# Design review: a nanobody against a UspA domain protein

The surface covered by the starting nanobody was a helix and a neighboring strand of a UspA domain-containing protein from Desulfovibrionaceae. It mixed small and hydrophobic side chains with long, charged ones. Every structure and effect described here came from modelling how well the two proteins fit together, and none was measured.

Target sequence: MEIKRILLPVDGSKSSLTAAGEAASLANIFTADVLLVHCNEVFPNLKQHLDYAREVAKLSNEILGPARDILQDHNIRYVERVVDGSPAEEIAELARREKCDLIVMSSRGRTVLEGLLLGSVTQRVLKLAPCRVLVIPAGS

Starting nanobody: QVQLQESGGGLVQAGGSLRLSCAVSGITISNTIMYWYRQAPGKQRELVAIILGVDIAFYADSAKGRFTISRDNTKNTVYLQMDNLKPEDTAVYYCNAESGSRDYWGQGTQVTVSS

Residues are numbered sequentially along each chain, not by an antibody scheme, and all swaps were made in the binder. At the start, binder CDR2 spanned both elements: I50, L52 and F58 lay against the target helix, while D55 and I56 reached the strand around target R81. Binder I33 and Y35 in CDR1, L47 and A60 in the framework, and E98 in CDR3 also met the helix.

## 1. L52I

The CDR2 swap L52I gave a predicted gain over the starting design. Isoleucine touched the same helix residues as leucine had, target A57, S60 and N61, so the contacts alone did not explain the difference. Branching closer to the backbone may have fitted this shallow patch better. The design became the running best.

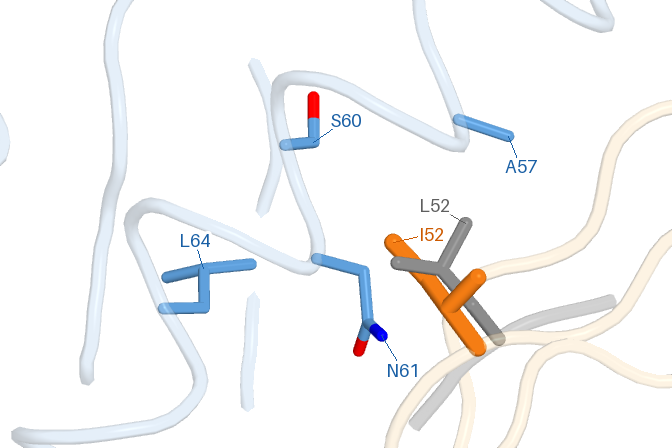
L52I beside target A57, S60, N61 and L64, with the old side chain in gray, the new one in orange and target residues in blue. Each close-up shows one of several predicted models, with close polar atoms joined by dashes; the text follows the consensus of the predictions, so the two can differ.

## 2. E98N

E98N, in CDR3, was strongly disfavored by the calculation. In the running best, the glutamate formed salt bridges with target R54 and K58 and also lay along the K58 side chain. With asparagine, the binder could not be placed reliably. Asparagine is both neutral and shorter, so lost charge and lost reach were each plausible causes. E98 stayed.

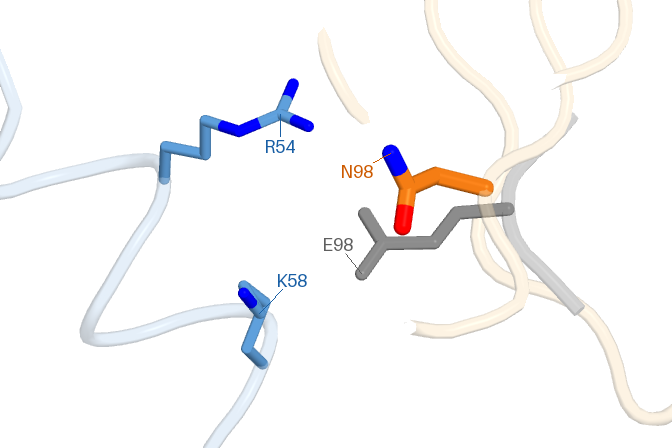
E98N with target R54 and K58, the variant laid onto the earlier design's pose.

## 3. I56L and E98W

Together, I56L in CDR2 and E98W in CDR3 produced a large predicted loss. Binder I56 had rested on target E80, R81 and V82, and binder E98 had paired with the helix's positive charges. The variant had no dependable pose. Removing the acid may have been enough, given design 2, but neither swap was tested alone. Both were dropped.

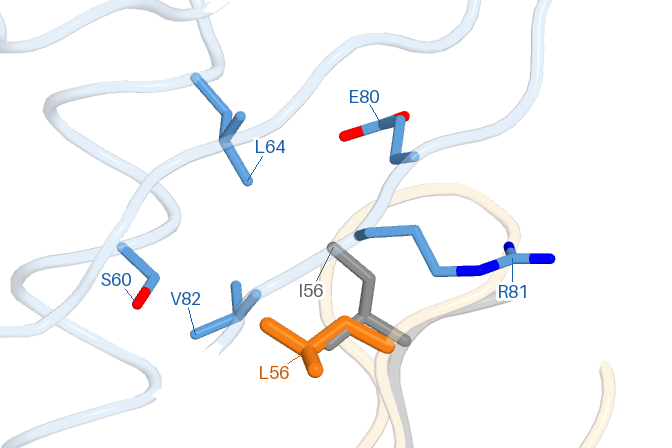
I56L near target S60, L64, E80, R81 and V82, the variant laid onto the earlier design's pose.

## 4. D55F

Swapping D55F in CDR2 was predicted to diminish binding. The aspartate, which had formed a salt bridge with target R81 at the start, only grazed target E80 and R81 in the running best. Phenylalanine settled against target V79, while binder I52 lost touch with target S60. The new hydrophobic contact apparently did not repay that loss or the removal of an acid near an arginine. D55 was kept.

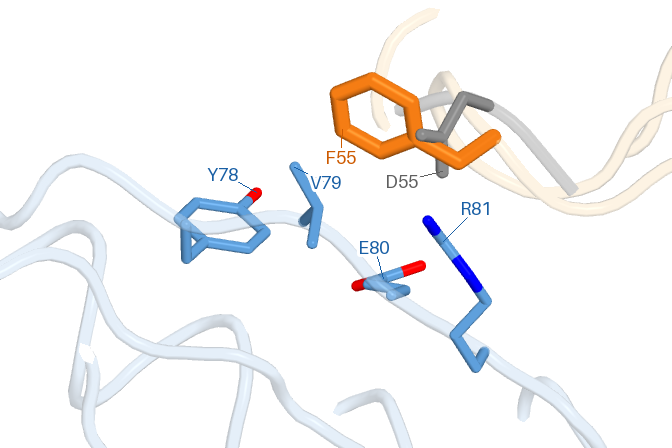
D55F beside target Y78, V79, E80 and R81.

## 5. E98L

With E98L, the calculation predicted a sharply destabilized complex. Leucine could in principle lie against the hydrocarbon part of target K58, but it could not replace the salt bridges to that lysine and target R54. No trustworthy pose emerged, suggesting that hydrophobic contact was not enough here. The running best was unchanged.

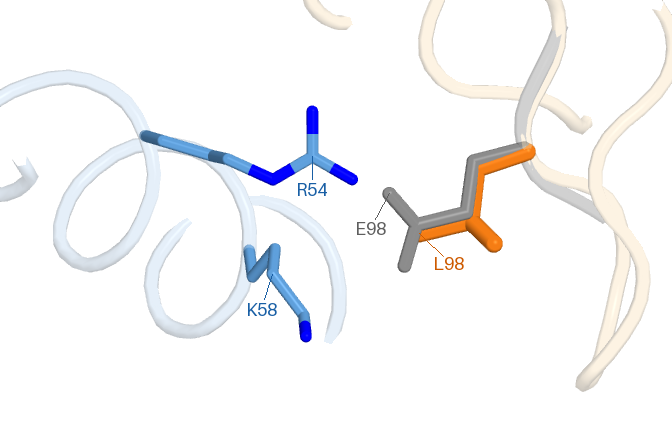
E98L with target R54 and K58, the variant laid onto the earlier design's pose.

## 6. I52S

A large predicted loss followed I52S. Isoleucine had covered target A57, S60 and N61, whereas the serine design had no well-defined placement. A small polar side chain probably buried too little of the helix surface. The swap was discarded.

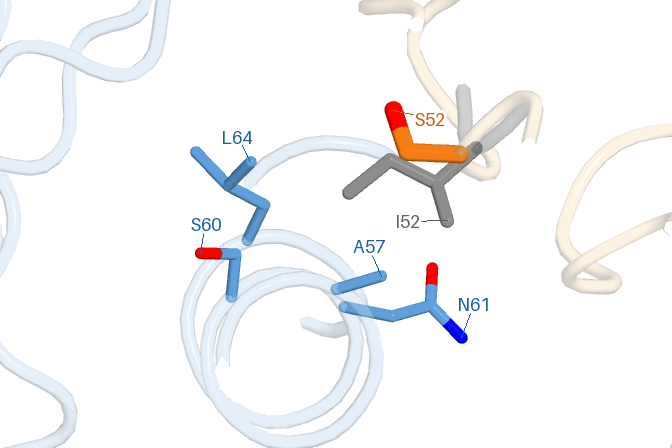
I52S near target A57, S60, N61 and L64, the variant laid onto the earlier design's pose.

## 7. I52H

The calculation heavily disfavored I52H. Histidine restored bulk at the same helix patch, yet the model again could not settle on a pose. Taken with the serine result, this suggested that the site wanted aliphatic character and shape as well as volume. I52 remained.

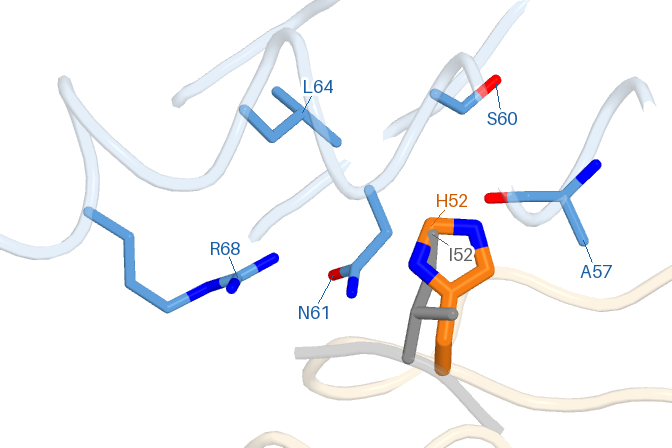
I52H near target A57, S60, N61, L64 and R68.

## 8. I56W

I56W was predicted to boost binding. Isoleucine had touched only the strand, at target E80, R81 and V82. Tryptophan spanned helix and strand, contacting target A53, V56, A57, V82 and D84 and hydrogen bonding to D84. Its broad ring and NH group seemed well matched to a hydrophobic patch with an acid at its edge.

The pose shifted too. Binder N31 reached target R68, binder I33 reached target A57, and binder V54 made a backbone-to-backbone hydrogen bond with target E80. Meanwhile, binder I50 left target A57, and binder F58 left target V56 and A57. The predicted gain may therefore have reflected the whole rearrangement. This design became the running best.

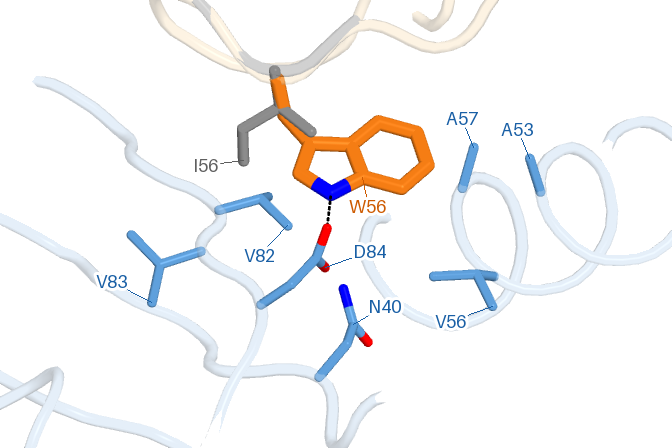
I56W among target A53, V56, A57, V82 and D84, with the old binder laid onto the new pose.

## 9. N31A and T32A

The CDR1 pair N31A and T32A was favored by the calculation. Alanine at position 31 kept the contact that asparagine had made with target R68, and position 32 had no consistent target contact before or after. The contacts thus offered no explanation, and neither swap could be credited separately. Both were carried forward.

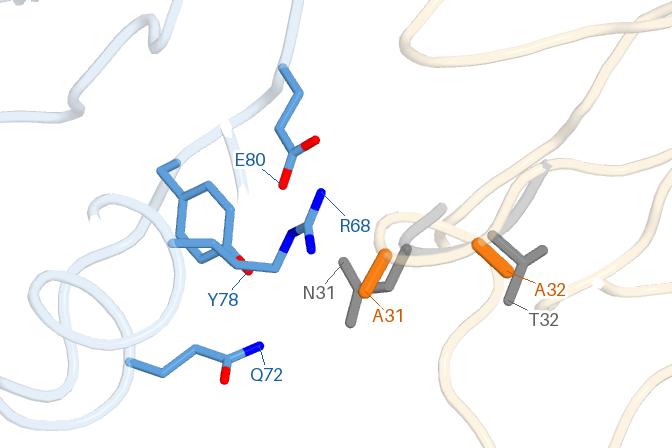
N31A and T32A near target R68, Q72, Y78 and E80.

## 10. E98Q

E98Q was predicted to destabilize the complex. Glutamine still lay against target K58, but the salt bridge to it was gone. Because the two side chains are nearly the same size, this pointed to a role for the charge itself. The loss was milder than with asparagine or leucine, perhaps because glutamine kept both reach and polarity, though the rest of the binder had also changed since those designs. E98 was retained.

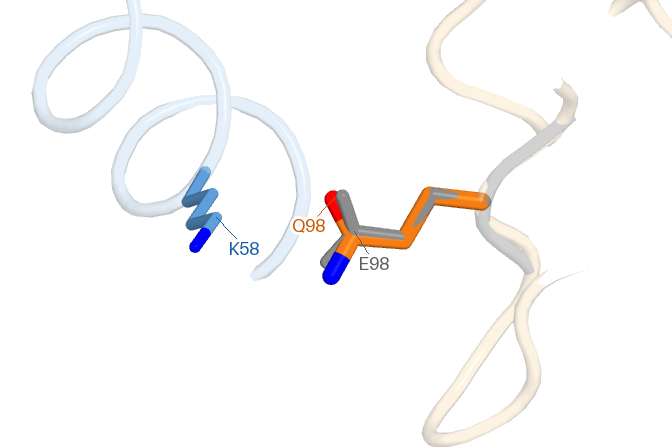
E98Q beside target K58.

## 11. F58H

A predicted gain came from F58H in CDR2. In the shifted pose, phenylalanine had touched target Q48, H49, L50 and A53, and histidine kept only A53. Binder I50 gained contact with target L50, while binder I52 lost target S60. The smaller ring may have let neighboring residues settle better, although the contacts did not establish a cause. The design became the running best.

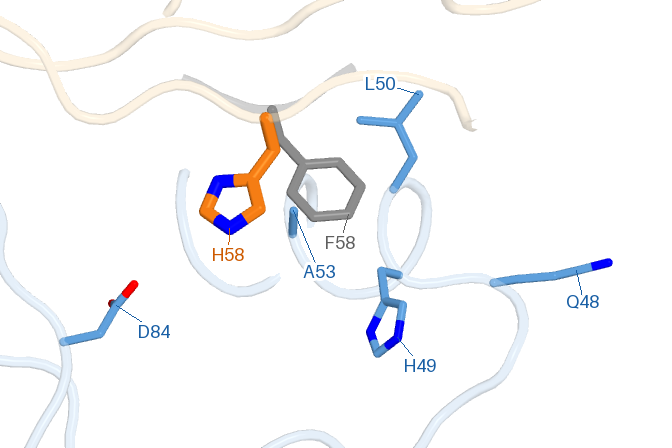
F58H near target Q48, H49, L50, A53 and D84.

## 12. W56I

W56I was predicted to diminish binding greatly. It removed the ring that joined target A53, V56 and A57 to V82 and hydrogen bonded to D84, and the resulting pose was too uncertain to interpret. Isoleucine had been workable here in the starting design, so the swaps at binder positions 31, 32 and 58 may have made the interface more dependent on tryptophan. W56 stayed.

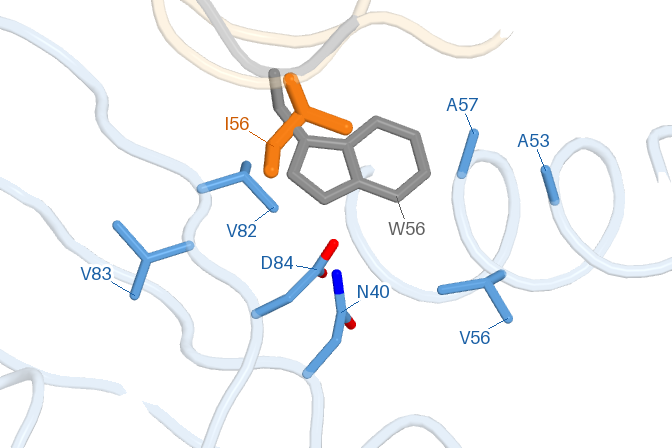
W56I among target A53, V56, A57, V82 and D84.

## 13. S30D

The CDR1 swap S30D left predicted binding essentially unchanged. Serine and aspartate each only brushed target E80, which probably explained why adding a negative charge mattered so little. The running best kept S30.

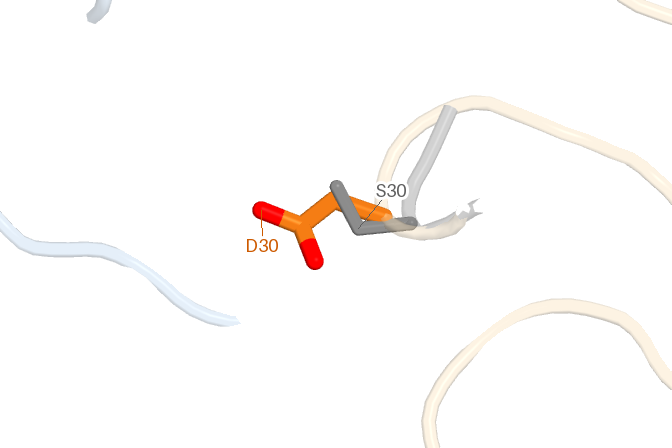
S30D, with no target residue close enough to be drawn.

## 14. W56Q

The calculation disfavored W56Q. Like tryptophan, glutamine touched target V82 and hydrogen bonded to target D84. It added a hydrogen bond to the V82 backbone, and binder I52 regained target S60, but position 56 no longer reached target A53, V56 or A57. Polar bonding may explain why glutamine fared less badly than isoleucine, while the missing helix contact may explain why it fell short of tryptophan. The swap was not kept.

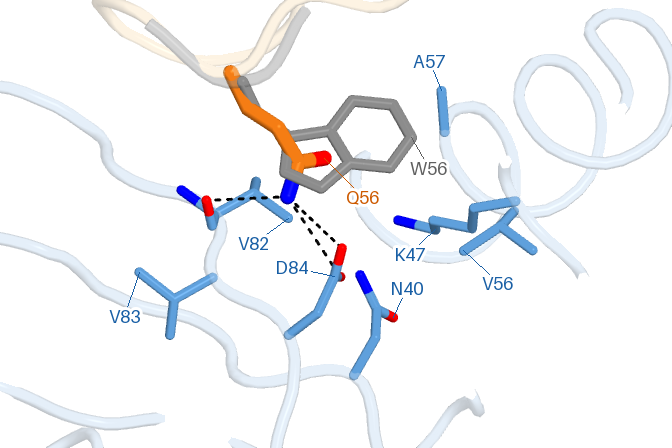
W56Q near target V56, A57, V82 and D84.

## 15. I52Y and D55E

Combining I52Y and D55E resulted in a predicted loss. Isoleucine had touched target A57, N61 and V82. Tyrosine left A57, contacted target S60, N61, L64 and V82, and hydrogen bonded to target N61, R68 and E80. At binder position 55, the salt bridge moved from target R81 to target R97. The richer hydrogen bonding did not improve the prediction, but the loss could not be assigned to either swap. Neither was adopted.

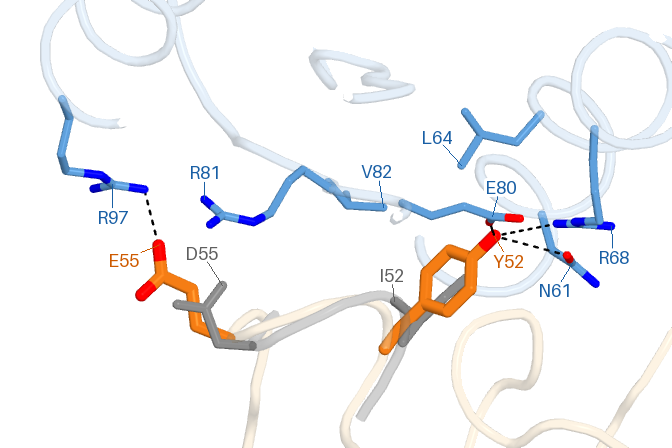
I52Y and D55E near target N61, L64, R68, E80, R81, V82 and R97.

## The best design and what the target wants

Design 11 was the best overall, carrying N31A, T32A, L52I, I56W and F58H. It showed a large predicted gain over the start, and its interface was modelled with confidence.

Final nanobody: QVQLQESGGGLVQAGGSLRLSCAVSGITISAAIMYWYRQAPGKQRELVAIIIGVDWAHYADSAKGRFTISRDNTKNTVYLQMDNLKPEDTAVYYCNAESGSRDYWGQGTQVTVSS

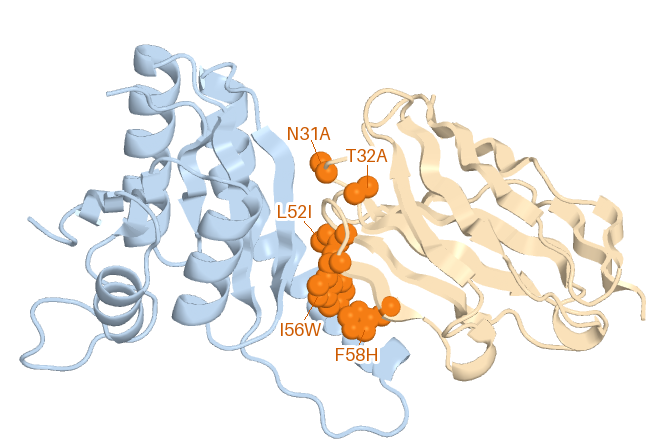
The whole final complex, with the target in pale blue, the binder in pale orange and the side chains that differ from the start as orange spheres.

The predictions favored a CDR2 that joined the target's helix to its strand. Tryptophan suited binder position 56, covering target A53, V56, A57 and V82 while hydrogen bonding to D84. Isoleucine suited position 52, against target A57, N61 and V82. Aspartate at 55 paired with target R81, and the backbone of binder V54 bonded to target E80.

The calculation also preferred glutamate at binder position 98 beside target K58, although the final model showed contact there without a salt bridge. Histidine at binder 58 and the alanine pair at 31 and 32 were favored for less clear reasons. Binder I33, Y35, Y37, L47 and I50 completed the helix contact but were never varied.

The predictions argued against neutral replacements at binder position 98, serine or histidine at 52, phenylalanine at 55, and giving up tryptophan at 56. Extra contacts or hydrogen bonds were not, by themselves, a reliable sign of better predicted binding.